# Side-chain replacements in a nanobody designed against a Burkholderia RimI-like enzyme

The target was the ribosomal protein S18 acetylase RimI-like enzyme from Burkholderia.

Target sequence: MSGISIRSANIDDAQAIADFHVKVWRHTYRDLAPAQAHAVLDERYRGKRWQEKLASNDGDQLVLIAQTDDRIVGIGAAGAPSEPIFDGRGEIKFLYVDPEFKRRGIGRKLLAQLATHLRRLRYQGAALSVVNGNASAIAFYEALNARFAGEYVDAGPIWRSYNIVMVWDDLANLI

Starting nanobody, numbered sequentially along the chain: DVQLQASGGGSVQAGGSLRLSCVASQNININWLLGWYRQVPGSQRERVALIALRQTNYAGSVEGRFTISRDNAKNSIYLQMNNLKPEDSAVYYCRAVFGNEYWGQGTQVTVSS

In silico complex, binder last:
Amino acid sequence: MSGISIRSANIDDAQAIADFHVKVWRHTYRDLAPAQAHAVLDERYRGKRWQEKLASNDGDQLVLIAQTDDRIVGIGAAGAPSEPIFDGRGEIKFLYVDPEFKRRGIGRKLLAQLATHLRRLRYQGAALSVVNGNASAIAFYEALNARFAGEYVDAGPIWRSYNIVMVWDDLANLI
Amino acid sequence: DVQLQASGGGSVQAGGSLRLSCVASQNININWLLGWYRQVPGSQRERVALIALRQTNYAGSVEGRFTISRDNAKNSIYLQMNNLKPEDSAVYYCRAVFGNEYWGQGTQVTVSS
């Protein structure tokens, strides 16, 4: 992790986070998401969404940035569960690392800090959804002892992805 | 497009076993979400077993009795059903998901008391 720092996001980060999110999302889902989803989920759309998220007073939300001197190389977010299938666990909303910076422990460090946050909020476990076919992400969570707990179809309308649910019943595995 | 052909259903006495098979018309690989579902007339189709990457997930009512497996070389999905009960009687459907969702035509399982 030499030369990489992790910090909480603030509202002035919104557009930089959005630009990074578009880049890594398009890479991650290049063979999975429909062309319409790639077109709609652009820098302007995500910039607006990130401004809204970062301006929010959601007490359960944490947004983290991993960065070098030059740029964002990772993002992570956690908060209250957004789907009943998460069964009251704290949710890892997303976790992305720049492909050029993978295998440097960034994803693991972001996840550990998100789990620490969820533990402080008194969640007993964590849950996330991952798009089916994202084999590298699934393998990453499996290596961290996540359990496959179910599947669901995203509500859309932009992309009704097929999601699998992975869970931890004890946050200590992540910290 | 992927076509799935389910087979192996039939009639058995309670306590018996059946093995369901499902063959895909195209190569399936580790990245596919695969599963078995079942439906009785008038009810919603319910999940029985799923497999994604290296992990499985089972409905509570079948855990310990049913085993899902895959053979990617044969483009096949299996469901080994042991200690069958009358409440396991249903039409069983295989499912494969990668970008799109594909269903088999179903195979009837009937378990008599």

All structures and binding effects described here were computed, and none was measured.

## CDR2 and the neighboring loops

The first mutant had isoleucine in place of nanobody Leu50, which lay against target Phe148 and Glu151. It was computed to be strongly unfavorable, and no reliable binding arrangement emerged. The two side chains are equal in size, so isoleucine's branch near the backbone may have fitted poorly.

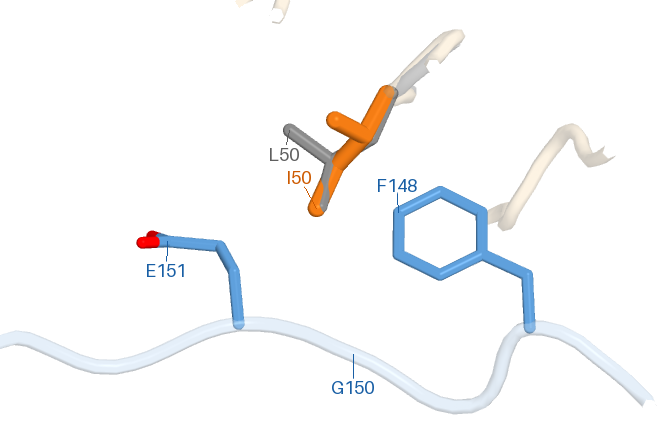
Isoleucine in place of Leu50 near target Phe148, Gly150 and Glu151, with old side chains gray, new ones orange and target residues blue. Only one of the repeated predictions is pictured each time, with dashes for its possible hydrogen bonds; the text follows the consensus of the predictions, so the two can differ.

Tryptophan was put in place of Leu53, which touched target Ile138 and Glu142. The replacement was computed to be favorable and was carried forward. Trp53 kept those contacts, reached target Ala135 and Ala139, and hydrogen-bonded to Glu142, while nanobody Ala52 met target Ile164. The indole probably suited this helix by covering nonpolar surface while offering its NH to the carboxylate.

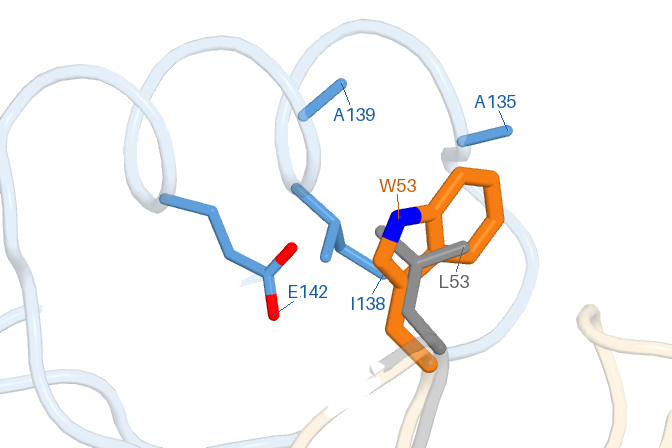
Tryptophan in place of Leu53 near target Ala135, Ile138, Ala139 and Glu142.

One mutant combined tyrosine in place of Asn31 with threonine in place of Trp32. Both original residues grazed target Asn132, and Asn31 also brushed Gly133 and Ala135. The pair was computed to be very unfavorable, leaving the complex uncertain. Such faint contacts did not explain the loss, though Trp32 may have supported CDR1 itself.

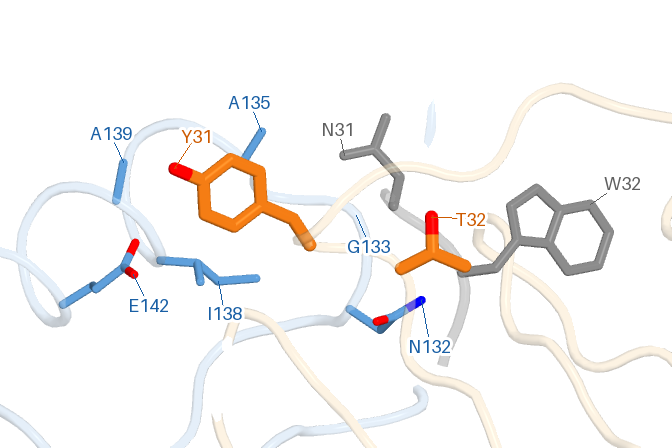
Tyrosine in place of Asn31 and threonine in place of Trp32 near target Asn132, Gly133 and Ala135.

Arginine in place of Trp53 removed the ring covering the target helix from Ala135 to Glu142. Relative to the best design so far, this was computed to be unfavorable. Arg53 formed a salt bridge with Glu142 and still touched Ile138, but left both alanines, and nanobody Ala52 lost target Ile164. Charge pairing apparently could not make up for broad nonpolar coverage.

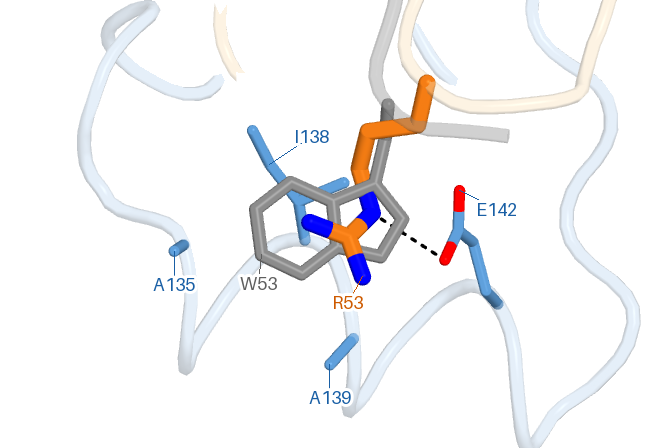
Arginine in place of Trp53 near target Ala135, Ile138, Ala139 and Glu142.

Isoleucine in place of Leu33, which rested on target Glu151, was paired with tyrosine in place of Phe98, which rested on target Gly133. Together they were computed to be highly unfavorable. No dependable complex was obtained, and either the shifted branch or the added hydroxyl could have been responsible.

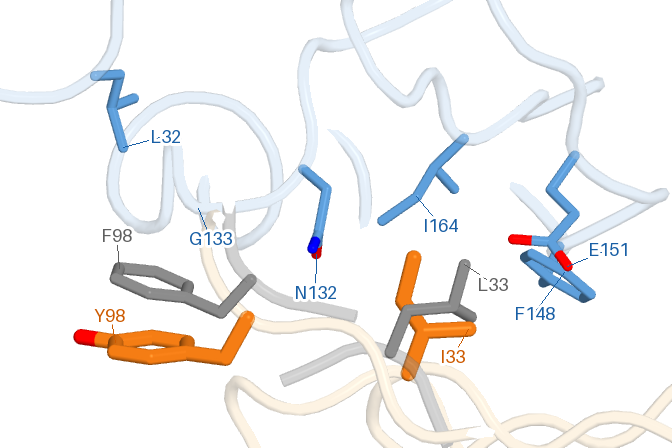
Isoleucine in place of Leu33 and tyrosine in place of Phe98 near target Leu32, Gly133 and Glu151.

Another mutant carried phenylalanine in place of Ala52 and histidine in place of Arg54. Ala52 touched target Phe148 and Ile164, and Arg54 formed a salt bridge with target Glu142. The combination was computed to be unfavorable. Phe52 additionally reached Ile138, but His54 made no lasting contact, and hydrogen bonds from nanobody Tyr37 to Glu151 and Trp53 to Glu142 disappeared. These polar losses plausibly outweighed the new contacts, including some from nanobody Leu33 and Gly99.

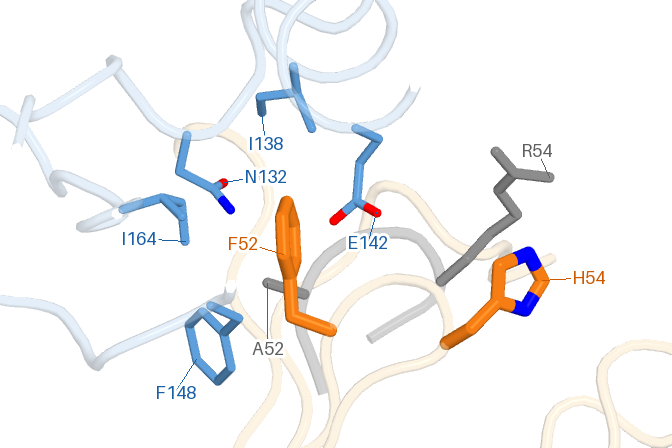
Phenylalanine in place of Ala52 and histidine in place of Arg54 near target Ile138, Glu142, Phe148 and Ile164.

## The surface around target Glu151 and Phe148

Lysine in place of Leu33, beside target Glu151, was tested with phenylalanine in place of Ile51, which only skimmed target Phe148. The mutant was computed to be strongly unfavorable and could not be placed reliably. Any attraction between lysine and Glu151 was apparently insufficient, although the bulkier Phe51 might have been the obstacle.

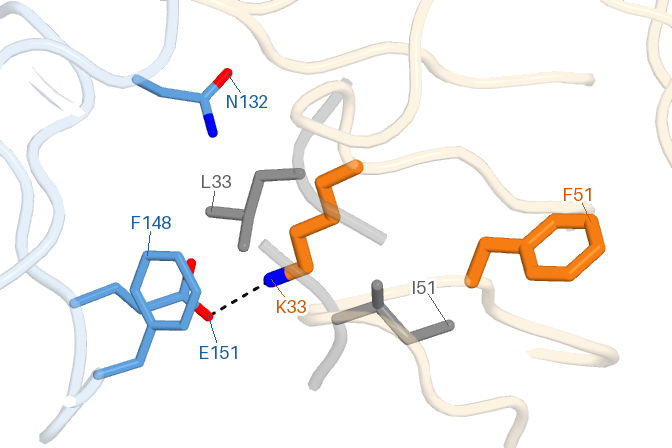
Lysine in place of Leu33 and phenylalanine in place of Ile51 near target Phe148 and Glu151.

Tryptophan in place of Leu33, again at target Glu151, accompanied tyrosine in place of Gly99, which lay at the fringe of target Tyr162. These replacements were computed to be very unfavorable, with no credible docking. Either ring may have crowded its surroundings.

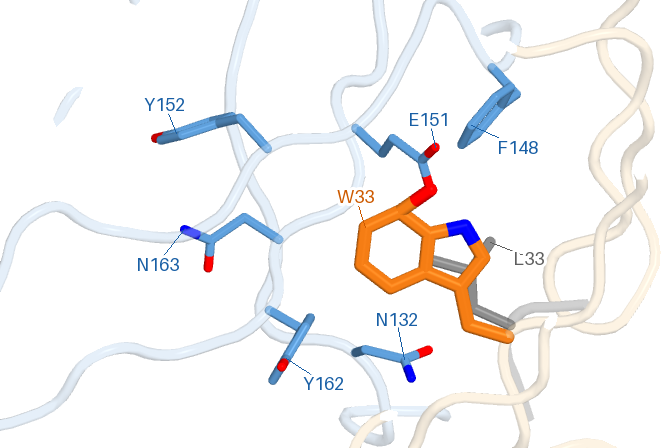
Tryptophan in place of Leu33 near target Phe148, Glu151 and Tyr162.

Valine in place of Leu33 shortened the side chain facing target Glu151. Even alone, this was computed to be highly unfavorable, and the binding mode became uncertain. Leucine's length and shape therefore seemed important, and losing them could also account for the earlier mutants at this position.

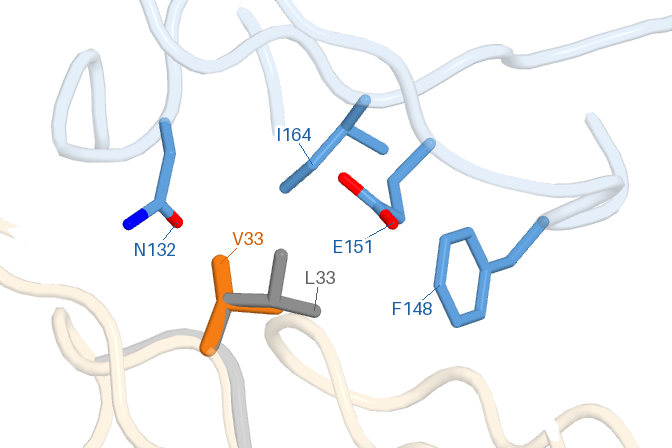
Valine in place of Leu33 near target Phe148, Glu151 and Ile164.

Alanine in place of Leu33, the neighbor of target Glu151, was combined with asparagine in place of Gln55. Gln55 hydrogen-bonded to target Glu142 and the backbone of Ala146 and Phe148, and lay along Arg147 and Phe148. The mutant was computed to be strongly unfavorable and gave no trustworthy complex. Both side chains may have been too short, but losing Leu33 could have sufficed.

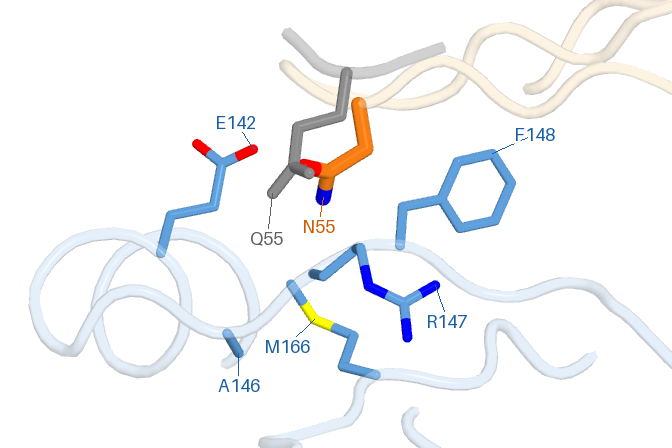
Asparagine in place of Gln55 near target Glu142, Ala146, Arg147 and Phe148.

## The target loops, helix and adjoining strand

In CDR3, threonine in place of Gly99 came with glutamine in place of Asn100. Both original residues made only marginal contact with target Tyr162. The pair was computed to be favorable and joined Trp53 in the best design so far. Thr99 reached target Leu32, the backbone of nanobody Phe98 hydrogen-bonded to target Asn132, and Gln100 remained peripheral. Threonine may have added nonpolar contact and steadied the loop, though neither replacement was tested alone.

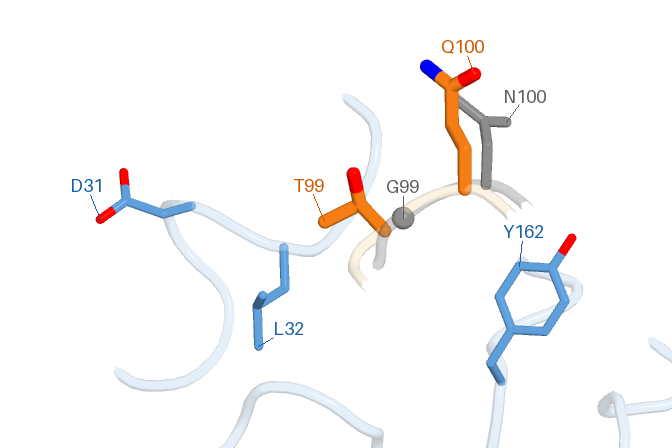
Threonine in place of Gly99 and glutamine in place of Asn100 near target Asp31, Leu32 and Tyr162.

Tyrosine in place of Leu33, at target Glu151, was joined by arginine in place of Gln55, which bonded to the backbone of target Ala146 and Phe148. This mutant was computed to be very unfavorable, and its placement was unresolved. Removing Leu33 was again a likely cause, and Arg55 might also have been repelled by target Arg147.

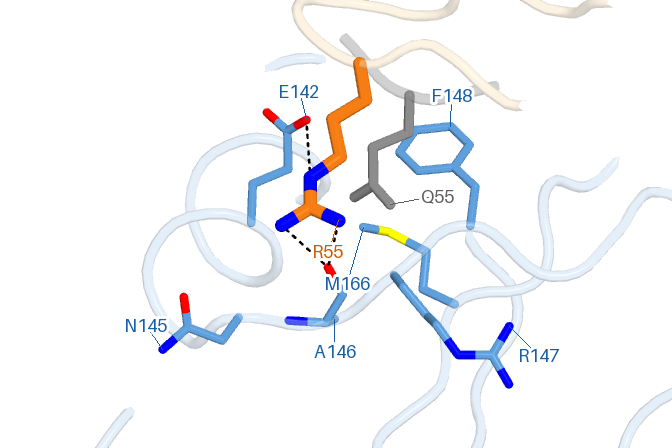
Arginine in place of Gln55 near target Glu142, Ala146, Arg147 and Phe148.

Aspartate was put in place of Trp53, which then touched target Ala135 and Ile138 and hydrogen-bonded to Glu142. The change was computed to be highly unfavorable. The nanobody adopted a different pose, with a backbone hydrogen bond between Asp53 and target Asp87. A small carboxylate probably covered the original helix poorly and repelled Glu142.

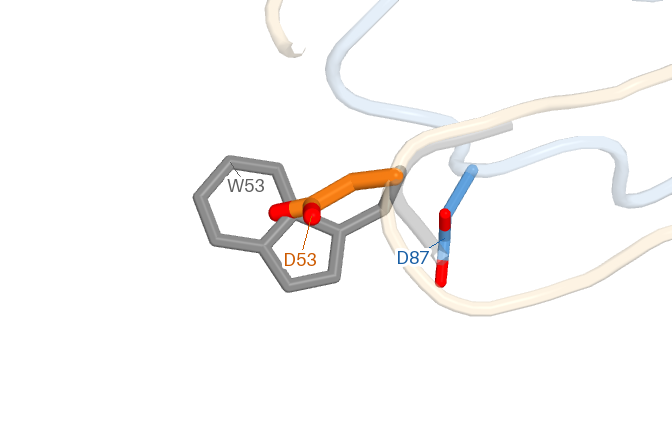
Aspartate in place of Trp53 near target Asp87.

Arginine in place of Asn31, which brushed target Asn132, Gly133 and Ala135, was paired with methionine in place of Gln55, which bonded to the target backbone at Ala146 and Phe148. The mutant was computed to be favorable, and both replacements were kept. Arg31 formed a salt bridge with target Asp31 and a hydrogen bond to the Gly133 backbone. Met55 gave up the backbone bonds but settled against target Glu142, Phe148 and Met166. Nanobody Leu33 gained target Ile164 and Asn57 bonded to the Phe148 backbone, while Phe98 lost Asn132 and Gly133. The charge pair, the nonpolar contact or both could explain the gain.

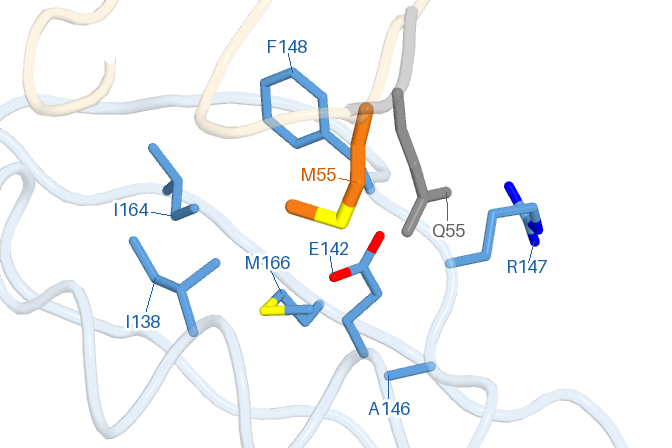
Methionine in place of Gln55 near target Glu142, Phe148 and Met166.

Methionine in place of Ile51, at the edge of target Phe148, accompanied aspartate in place of Phe98, which leaned on target Leu32. These were computed to be unfavorable. Met51 stayed marginal, and Asp98 traded Leu32 for a backbone hydrogen bond with target Asn132. Nanobody Arg31 shifted from target Asp31 and Gly133 to Ala135, perhaps because the new negative charge disturbed its salt bridge.

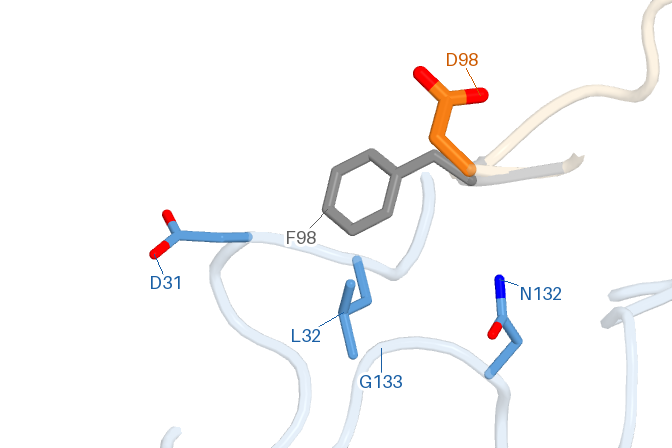
Aspartate in place of Phe98 near target Asp31, Leu32, Asn132 and Gly133.

Glutamate in place of Ala52, which touched target Phe148 and Ile164, was combined with histidine in place of Phe98, the partner of target Leu32. The result was computed to be strongly unfavorable. Glu52 instead met target Ile138 and the Gly133 backbone, His98 exchanged Leu32 for a backbone bond to Asn132, and nanobody Arg31 lost its salt bridge. A charge among nonpolar residues was probably costly, though its effect was not isolated.

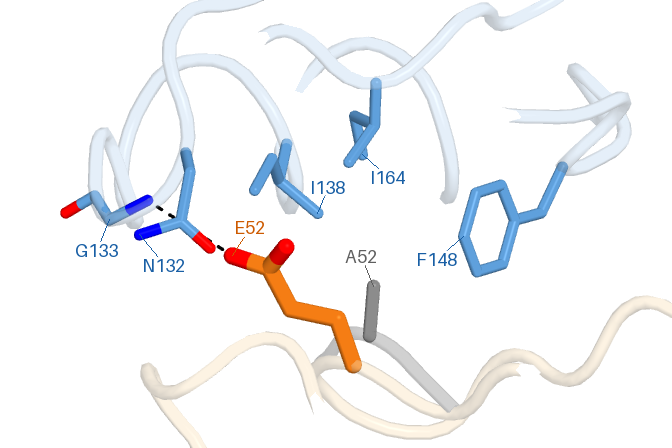
Glutamate in place of Ala52 near target Gly133, Ile138, Phe148 and Ile164.

Arginine in place of Asn57, which touched target Phe148 and bonded to its backbone, was tested with valine in place of Thr99, which touched target Leu32. The pair was computed to be unfavorable. Both positions kept their contacts, but Arg57 also reached target Ala149 and approached the like charge of Arg147. Nanobody Arg47 gained a salt bridge with target Glu151, while Leu50 lost Gly150 and Glu151. Repulsion and looser packing may have outweighed the gains.

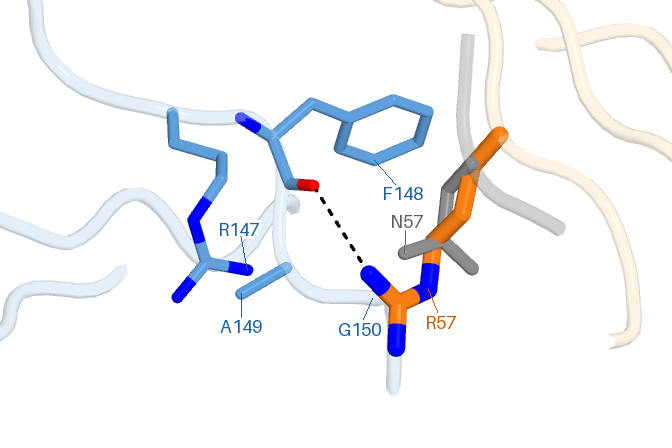
Arginine in place of Asn57 near target Arg147, Phe148 and Ala149.

## The best design and the target's preferences

The best design overall carried Arg31, Trp53, Met55, Thr99 and Gln100. It was computed to be far more favorable than the starting nanobody, with a confidently modelled interface.

Final sequence: DVQLQASGGGSVQAGGSLRLSCVASQNINIRWLLGWYRQVPGSQRERVALIAWRMTNYAGSVEGRFTISRDNAKNSIYLQMNNLKPEDSAVYYCRAVFTQEYWGQGTQVTVSS

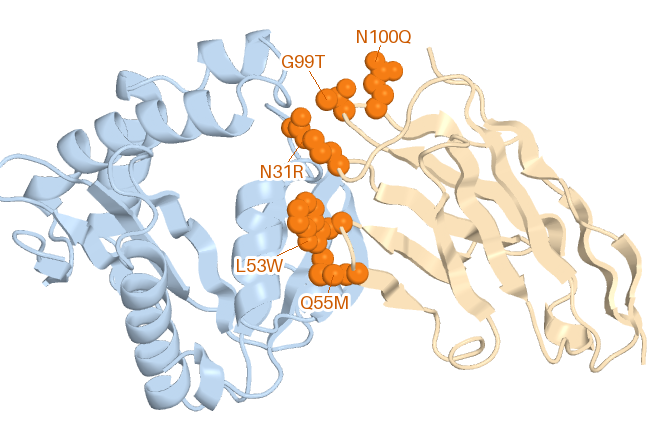
The final complex, with the target pale blue, the nanobody pale orange and side chains differing from the start as orange spheres.

The predictions favored a nonpolar center, with nanobody Leu33, Leu50, a small Ala52 and Met55 covering the target surface around Phe148, Glu151, Ile164 and Met166. The target helix from Ala135 to Glu142 was best served by a large aromatic hydrogen-bond donor, Trp53. Nanobody Phe98 and Thr99 covered target Leu32, while Val97 and Glu101 lay against target Tyr162.

Around this center, the favored design matched the target's acids: nanobody Arg31 with Asp31, Arg54 with Glu142, and Arg95 and Tyr37 with Glu151. Neutral nanobody Asn57 bonded to the target's Phe148 backbone.

Single replacements argued against valine at nanobody position 33, isoleucine at 50 and either charge at 53. Paired replacements suggested, less firmly, avoiding other changes to Leu33, bulk or charge at 52, polar residues at 98, and positive charge near target Arg147.